Designing an antibody Fv against a plant cupin domain

A tryptophan on a beta strand is the most distinctive residue of this site, which also offers other aromatic rings, several charged side chains and a polar loop. The target is an (S)-ureidoglycine aminohydrolase cupin domain-containing protein from Mesangiospermae, possibly just one domain of it. All structures here are modeled, so read every effect on binding as a prediction rather than a measurement.

Target sequence: MFVWGCSPGKYQLKFDAQETCYLLRGKVKVYRKNSSEMISEFGAGDLVILPEGLSCTWDVSVAVDKHYKFESSSSS

Starting Fv: VH: QVQLVQSGAEVKKPGASVKVSCKASGYTFTDYAINWMRQAPGQGLEWMGWIGSGGGDATYADKFQGRVTFTLDTSISTAYMELSRLRSDDTAVYYCARDDELGYNYFAYWGQGTLVTVSS VL: DVVMTQSPLSLPVTLGQPASISCRSSQSLVDPYDKNYLHWYLQKPGQSPQLLIYLASNRASGVPDRFSGSGSGTDFTLKISRVEAEDVGVYYCMQGFRYPYTFGQGTKLEIK

The predicted pose of the binder on its target:
Amino acid sequence: MFVWGCSPGKYQLKFDAQETCYLLRGKVKVYRKNSSEMISEFGAGDLVILPEGLSCTWDVSVAVDKHYKFESSSSS
Amino acid sequence: QVQLVQSGAEVKKPGASVKVSCKASGYTFTDYAINWMRQAPGQGLEWMGWIGSGGGDATYADKFQGRVTFTLDTSISTAYMELSRLRSDDTAVYYCARDDELGYNYFAYWGQGTLVTVSS
Amino acid sequence: DVVMTQSPLSLPVTLGQPASISCRSSQSLVDPYDKNYLHWYLQKPGQSPQLLIYLASNRASGVPDRFSGSGSGTDFTLKISRVEAEDVGVYYCMQGFRYPYTFGQGTKLEIK
Repeated sequence: MFVWGCSPGKYQLKFDAQETCYLLRGKVKVYRKNSSEMISEFGAGDLVILPEGLSCTWDVSVAVDKHYKFESSSSS
Repeated sequence: QVQLVQSGAEVKKPGASVKVSCKASGYTFTDYAINWMRQAPGQGLEWMGWIGSGGGDATYADKFQGRVTFTLDTSISTAYMELSRLRSDDTAVYYCARDDELGYNYFAYWGQGTLVTVSS
Repeated sequence: DVVMTQSPLSLPVTLGQPASISCRSSQSLVDPYDKNYLHWYLQKPGQSPQLLIYLASNRASGVPDRFSGSGSGTDFTLKISRVEAEDVGVYYCMQGFRYPYTFGQGTKLEIK
């Protein structure tokens, strides 16, 4: 289980493995990289699955604190 | 070989517009976004935004929103940057650069630059 | 905006000696995969910028191994183990993590 956070802003993220994350705090709109296509929106209390290989922009309107883990990583 | 070849230098008066071209070769043009940067004389680099390869989507840095427009002509593998209502402080070398293939937002391939001079 | 602060801004170096350039960001550049979206470029006199280092520590294709990058979060360093005449130019760090992408002010490396 990992912890990560960021302030409001637009962040460029690439998910090298499938990630399951739980937002403790935050409000995020997710756009496909190099596109105006919004593919997800979530906030505090949401459990989110982010697929392996996803390249996207996180448009963060409320600062994020999240707990997360990777699927199909080593058996830890 | 990936190459980005830009149009030649321009001299403009305040209030005019300029359109800089960036012709790509050596890769599948529609697979990668084109980013635009500028560099005022004796100054550092400034990111202006990007245009998406296949959909024509663009993102502009807030500073340039409303004055800059990015377009593509995919039939000739060419990206364009048009800056309107030019001011003397828009004098700069303008660069196009291709997005990286790994998705980490670095630029391995740059055009040669286009000097735009704005003077009365 | 993420402010990228380089030091020194002017770096005179004797040929064959090491050089070190610092880059500090006003916000963390690390993603959940421990990737730091910090990149280094060299702009030689009269040329376009060329990529040296991506993701803080990876050398770009064709870049000599005397160049190395390190750091994490907000503090990053570019090192040249032995400066050569061809290394003259302005070095820029850049963050590709949060819009707008931003560059440091540049560090001008000169042979003294």

Numbering runs sequentially along each chain and follows no antibody scheme. Binder residues carry the label VH or VL, and unlabeled residues belong to the target. Each step is made from, and compared with, the running best, which begins as the starting Fv.

The first step, VL D31N, is expected to hurt. The CDR-L1 aspartate only grazes target W4, L13 and K14, yet with the neutral amide the model cannot place the binder confidently. The negative charge may matter near K14, though such light contacts do not establish that.

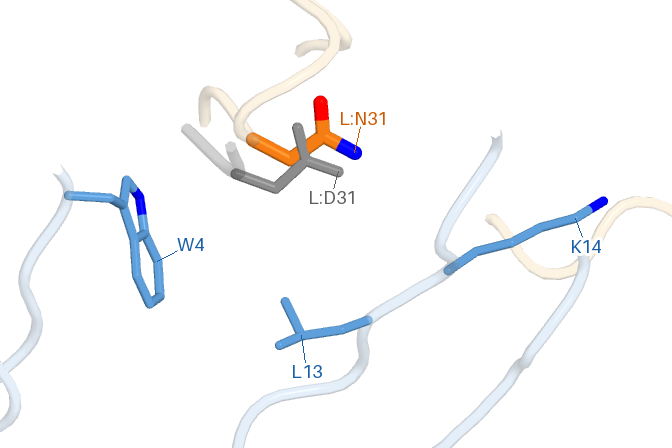
VL D31N, with the old side chain in gray, the new one in orange, and target W4, L13 and K14 in blue. Each close-up shows one of several predicted models, with close polar atoms joined by dashes; a bond that most other predictions lack is treated as absent in the text.

VH G54K is predicted to be harmless, but brings no gain. Neither glycine nor lysine at this CDR-H2 position keeps a steady contact with the target, and the replacement is not kept.

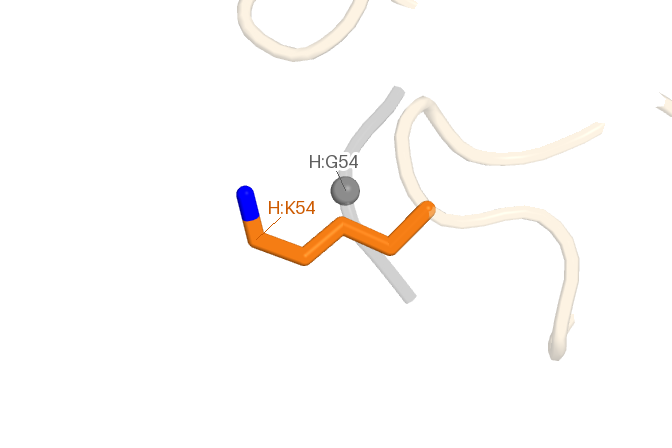
VH G54K, with no target residue close enough to be drawn.

VH D57Q + VL V30F gives a poorer predicted binder. VH D57 rests against target S35 and S36 and hydrogen-bonds to S36, while the backbone of VL V30 bonds to W4. The variant has no reliable pose, so either the longer, neutral glutamine or the bulky phenylalanine could be responsible.

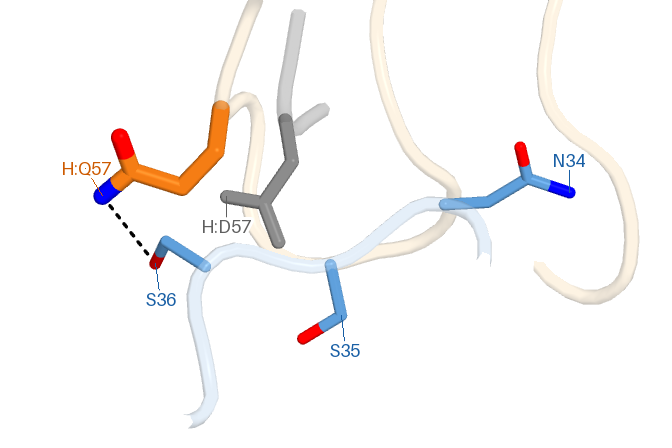
VH D57Q beside target N34, S35 and S36.

With VL P32V, predicted binding is weaker. This CDR-L1 proline lies against target W4 and Y68, and its backbone hydrogen-bonds to Y68. Proline fits well against aromatic faces and stiffens a loop, and losing those properties may be why the valine variant finds no convincing placement.

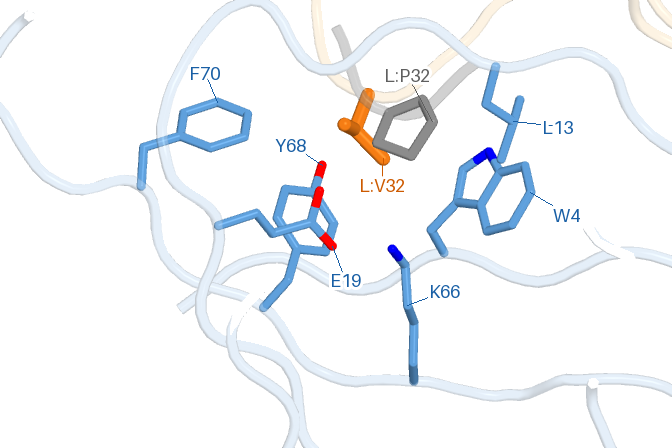
VL P32V among target W4, L13, K66, Y68 and F70.

VL R98G + VL Y99W is predicted to be harmful. In CDR-L3, VL R98 bonds to the backbone of target P8 and leans on Y11. VL Y99 pairs backbone to backbone with K10, lies against K10 and Q12, and hydrogen-bonds to Q12. The variant's pose is uncertain, perhaps because a flexible glycine or a larger ring upsets this pairing. The starting Fv remains the running best.

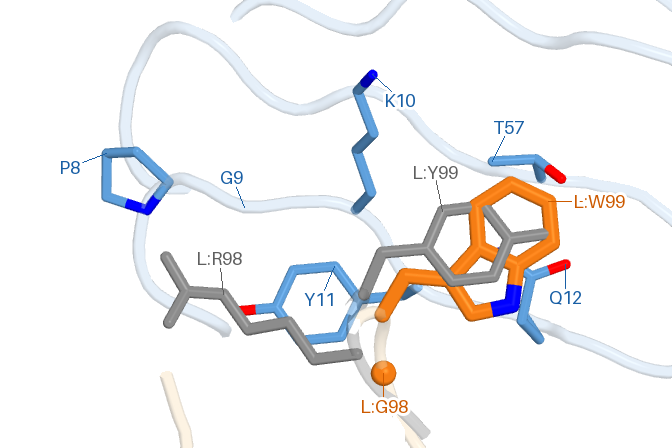
VL R98G + VL Y99W along target P8 to Q12.

VH L102S + VL F97L is expected to help, and becomes the running best. Serine at VH 102 keeps the backbone hydrogen bond to target K14. Leucine at VL 97 keeps the backbone pairing with Q12 and the contact with Y11, but gives up W4 and L13. Elsewhere, VL Y33 gains a hydrogen bond to E19 and VH N105 stops packing against Q12. Both backbone bonds survive with smaller side chains, but the contacts do not show which replacement brings the gain.

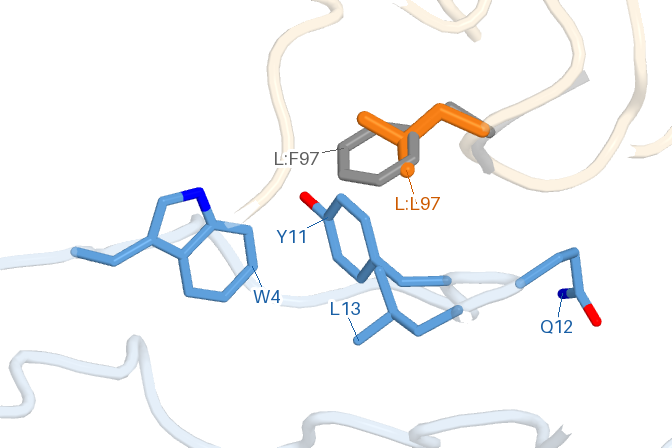
VL F97L with target W4, Y11, Q12 and L13.

VH W50T makes a far better predicted binder and is carried forward. The CDR-H2 tryptophan presses against target N34, whereas threonine hardly reaches it, and VL Y99 also loses its hydrogen bond to Q12. Since the design improves while shedding contacts, a reasonable inference is that the large ring crowds this polar loop.

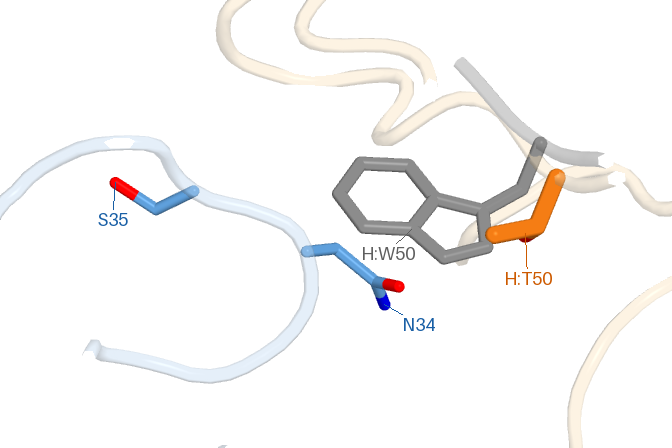
VH W50T next to target N34 and S35.

VL R98F + VL Y99S is far less likely to bind, by the model. In the running best, VL R98 hydrogen-bonds to target Y11 as well as the P8 backbone, which a phenylalanine side chain cannot do. Serine, in turn, lacks the ring that VL Y99 lays over K10 and Q12. No dependable pose emerges, and either loss could be the cause.

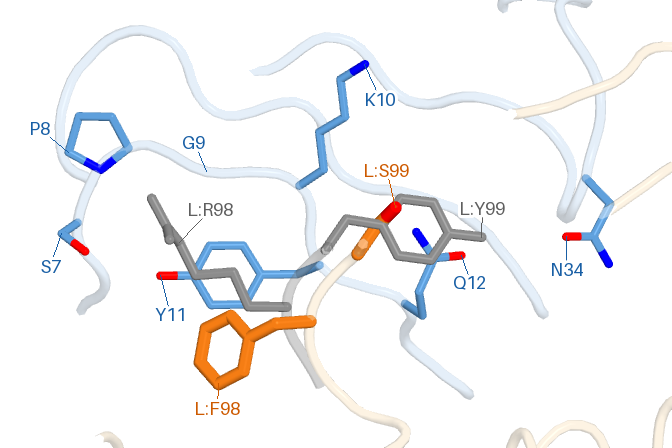
VL R98F + VL Y99S near target S7 to Q12 and N34.

With VH Y32A + VL Y33M, predicted binding is stronger, and both replacements join the running best. VH 32 has no steady target contact before or after. Methionine at VL 33 covers the same F15, D16, A17 and F70 patch as tyrosine, without the hydrogen bonds to E19 and the A17 backbone. Its flexible, nonpolar chain plausibly suits the two phenylalanines. Meanwhile, VH Y104 gains packing against D16 and VL Y37 bonds to the K14 backbone. This step alone cannot assign the credit.

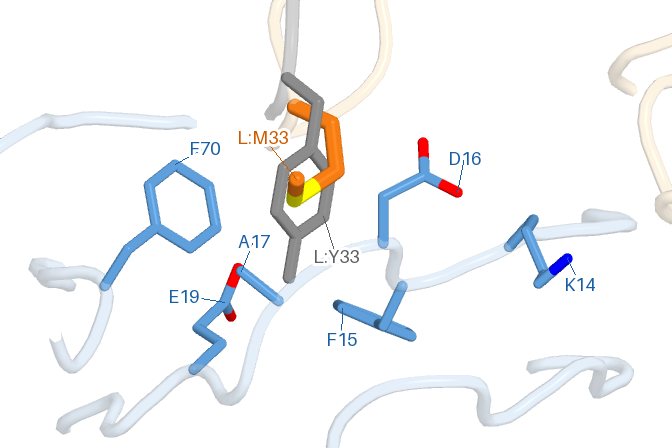
VL Y33M against target F15, D16, A17, E19 and F70.

VH A33Q + VL G96S is expected to hurt. The CDR-H1 alanine only brushes target N34, while glutamine lies against both K33 and N34. VL 96 scarcely meets Q12 in either form. Further off, VH Y104 loses its packing on D16, and VH N105 and VL K35 lose their bonds to the backbones of Q12 and K14, which suggests that the binder shifts.

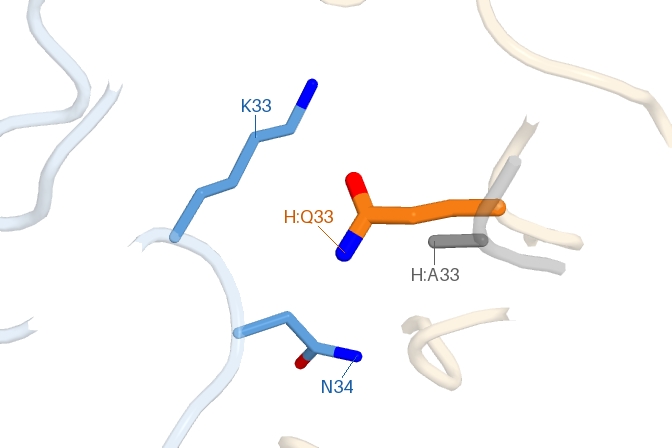
VH A33Q beside target K33 and N34.

VH A33Q alone is also a poorer predicted binder. Glutamine again reaches target K33 and N34, and VH D57 gains a hydrogen bond to S36. These added contacts do not explain the decline, but the replacement is unfavorable even without the VL serine.

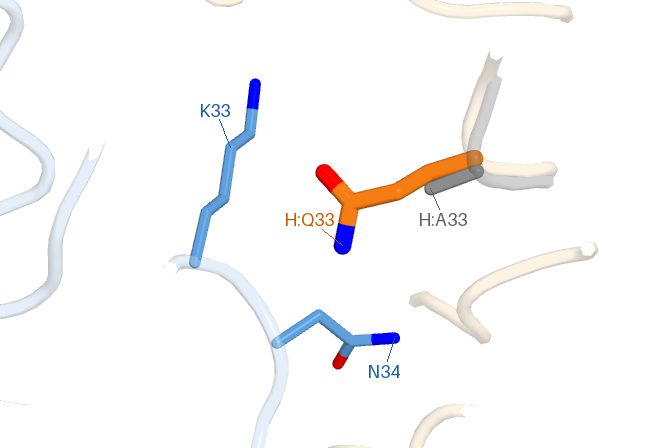
VH A33Q with target K33 and N34.

VH A33Q + VH T50W is predicted to be very harmful. Both larger side chains now press on target N34, and the glutamine hydrogen-bonds to it. VL Y99 regains its bond to Q12, but the contacts of VH Y104, VH N105 and VL K35 described above are lost again. Bulk at the loop may pull the binder away from the strand.

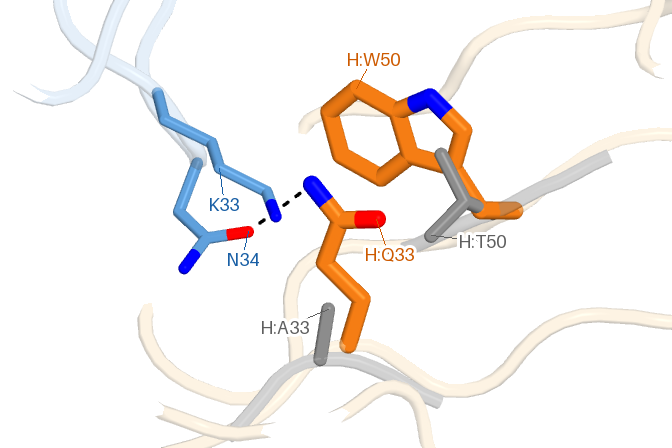
VH A33Q + VH T50W facing target K33 and N34.

With VH T50W by itself, predicted binding is weaker. Tryptophan returns to target N34, VH A33 settles against that residue too, and VH D57 gains packing and a hydrogen bond at S36. This reversal supports the preference for threonine, even though tryptophan brings more contact with the loop.

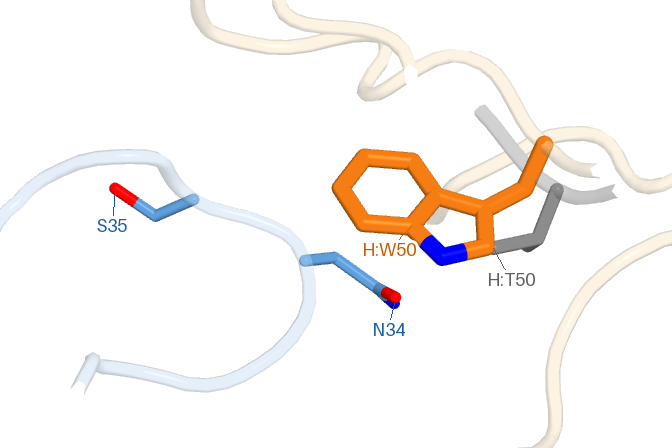
VH T50W beside target N34 and S35.

VH A33Q + VH G54K leaves predicted binding about the same and is not kept. Glutamine lies against target K33 and N34, and lysine just skims N34. VH T30 and VH S53 gain hydrogen bonds to N34, while VH D57 lets go of S35 and the S36 backbone. The lysine, neutral in its earlier setting, seems to offset the cost of glutamine, perhaps by changing how the loop is held.

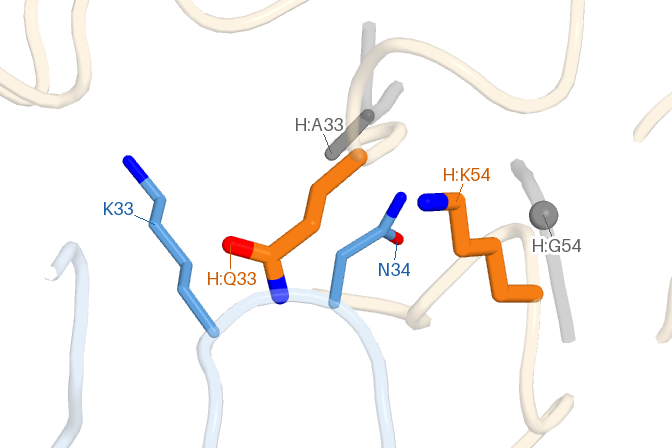
VH A33Q + VH G54K near target K33 and N34.

VL Y99R gives a much poorer predicted binder. The tyrosine pairs with the backbone of target K10 and covers K10 and Q12, and with arginine the model finds no trustworthy pose. Losing the ring, or bringing a positive charge next to K10, could explain it. This single replacement shows that VL 99 matters in its own right.

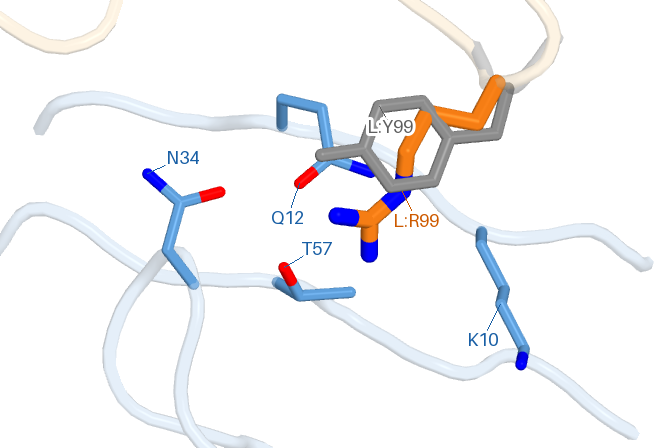
VL Y99R laid onto the earlier design's pose, with target K10, Q12, N34 and T57.

VL M33Y is predicted to make little difference, so methionine stays. Tyrosine covers the same patch and recovers its hydrogen bonds to target E19 and the A17 backbone, while VH Y104 loses its packing on D16. The near tie hints that VH Y32A contributed to the earlier gain, although no direct contact explains how.

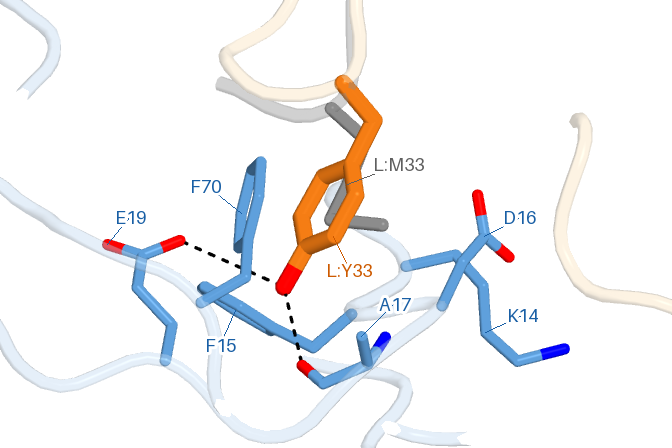
VL M33Y against target F15, D16, A17, E19 and F70.

VH T50W + VL G96S is expected to hurt badly. Tryptophan presses on target K33 and N34, while serine, like glycine, barely reaches Q12. VH N105 trades its bond to the Q12 backbone for packing, VH Y104 loses its packing on D16, and VL K35 loses its bond to the K14 backbone. The drop exceeds that of tryptophan alone, so the serine appears to add a cost in this setting.

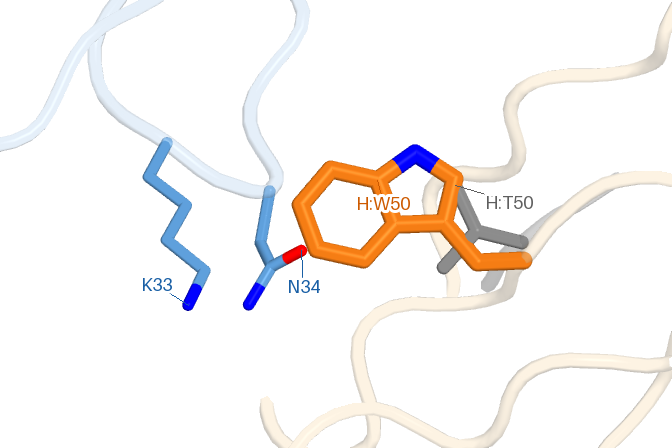
VH T50W with target K33 and N34.

The best design overall carries VH Y32A + VH W50T + VH L102S + VL Y33M + VL F97L. It is a far better predicted binder than the starting Fv, and its modeled interface is moderately confident.

Final Fv: VH: QVQLVQSGAEVKKPGASVKVSCKASGYTFTDAAINWMRQAPGQGLEWMGTIGSGGGDATYADKFQGRVTFTLDTSISTAYMELSRLRSDDTAVYYCARDDESGYNYFAYWGQGTLVTVSS VL: DVVMTQSPLSLPVTLGQPASISCRSSQSLVDPMDKNYLHWYLQKPGQSPQLLIYLASNRASGVPDRFSGSGSGTDFTLKISRVEAEDVGVYYCMQGLRYPYTFGQGTKLEIK

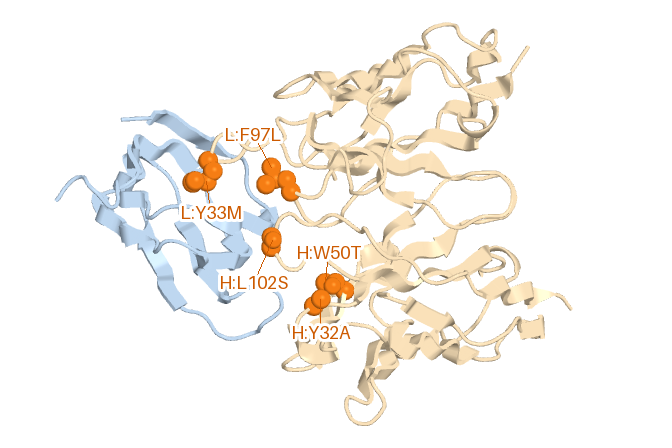
The whole final complex, with the target in pale blue, the binder in pale orange and the side chains that differ from the start as orange spheres.

The predictions favor a binder that grips the backbone of the target strand from K10 to K14. VL Y99 and VL L97 pair with it directly, and VH S102, VH N105, VL K35 and VL Y37 add hydrogen bonds along it. They favor keeping tyrosine at VL 99, since every variant without it fares worse. Arginine at VL 98, which bonds to P8 and Y11, also looks worth keeping, though it is never replaced alone.

In CDR-L1, the model prefers aspartate at VL 31 and proline at VL 32, near target W4, and accepts methionine or tyrosine at VL 33 against F15 and F70. Salt bridges from VL K35 to D16 and from VH D99 to K33 persist, although no step tests them. At the N34 loop, the predictions favor small side chains, with threonine at VH 50 and alanine at VH 33. They argue against tryptophan at VH 50, against glutamine at VH 33 on its own, and against pairing either with serine at VL 96, because extra contact with this loop does not bring stronger predicted binding.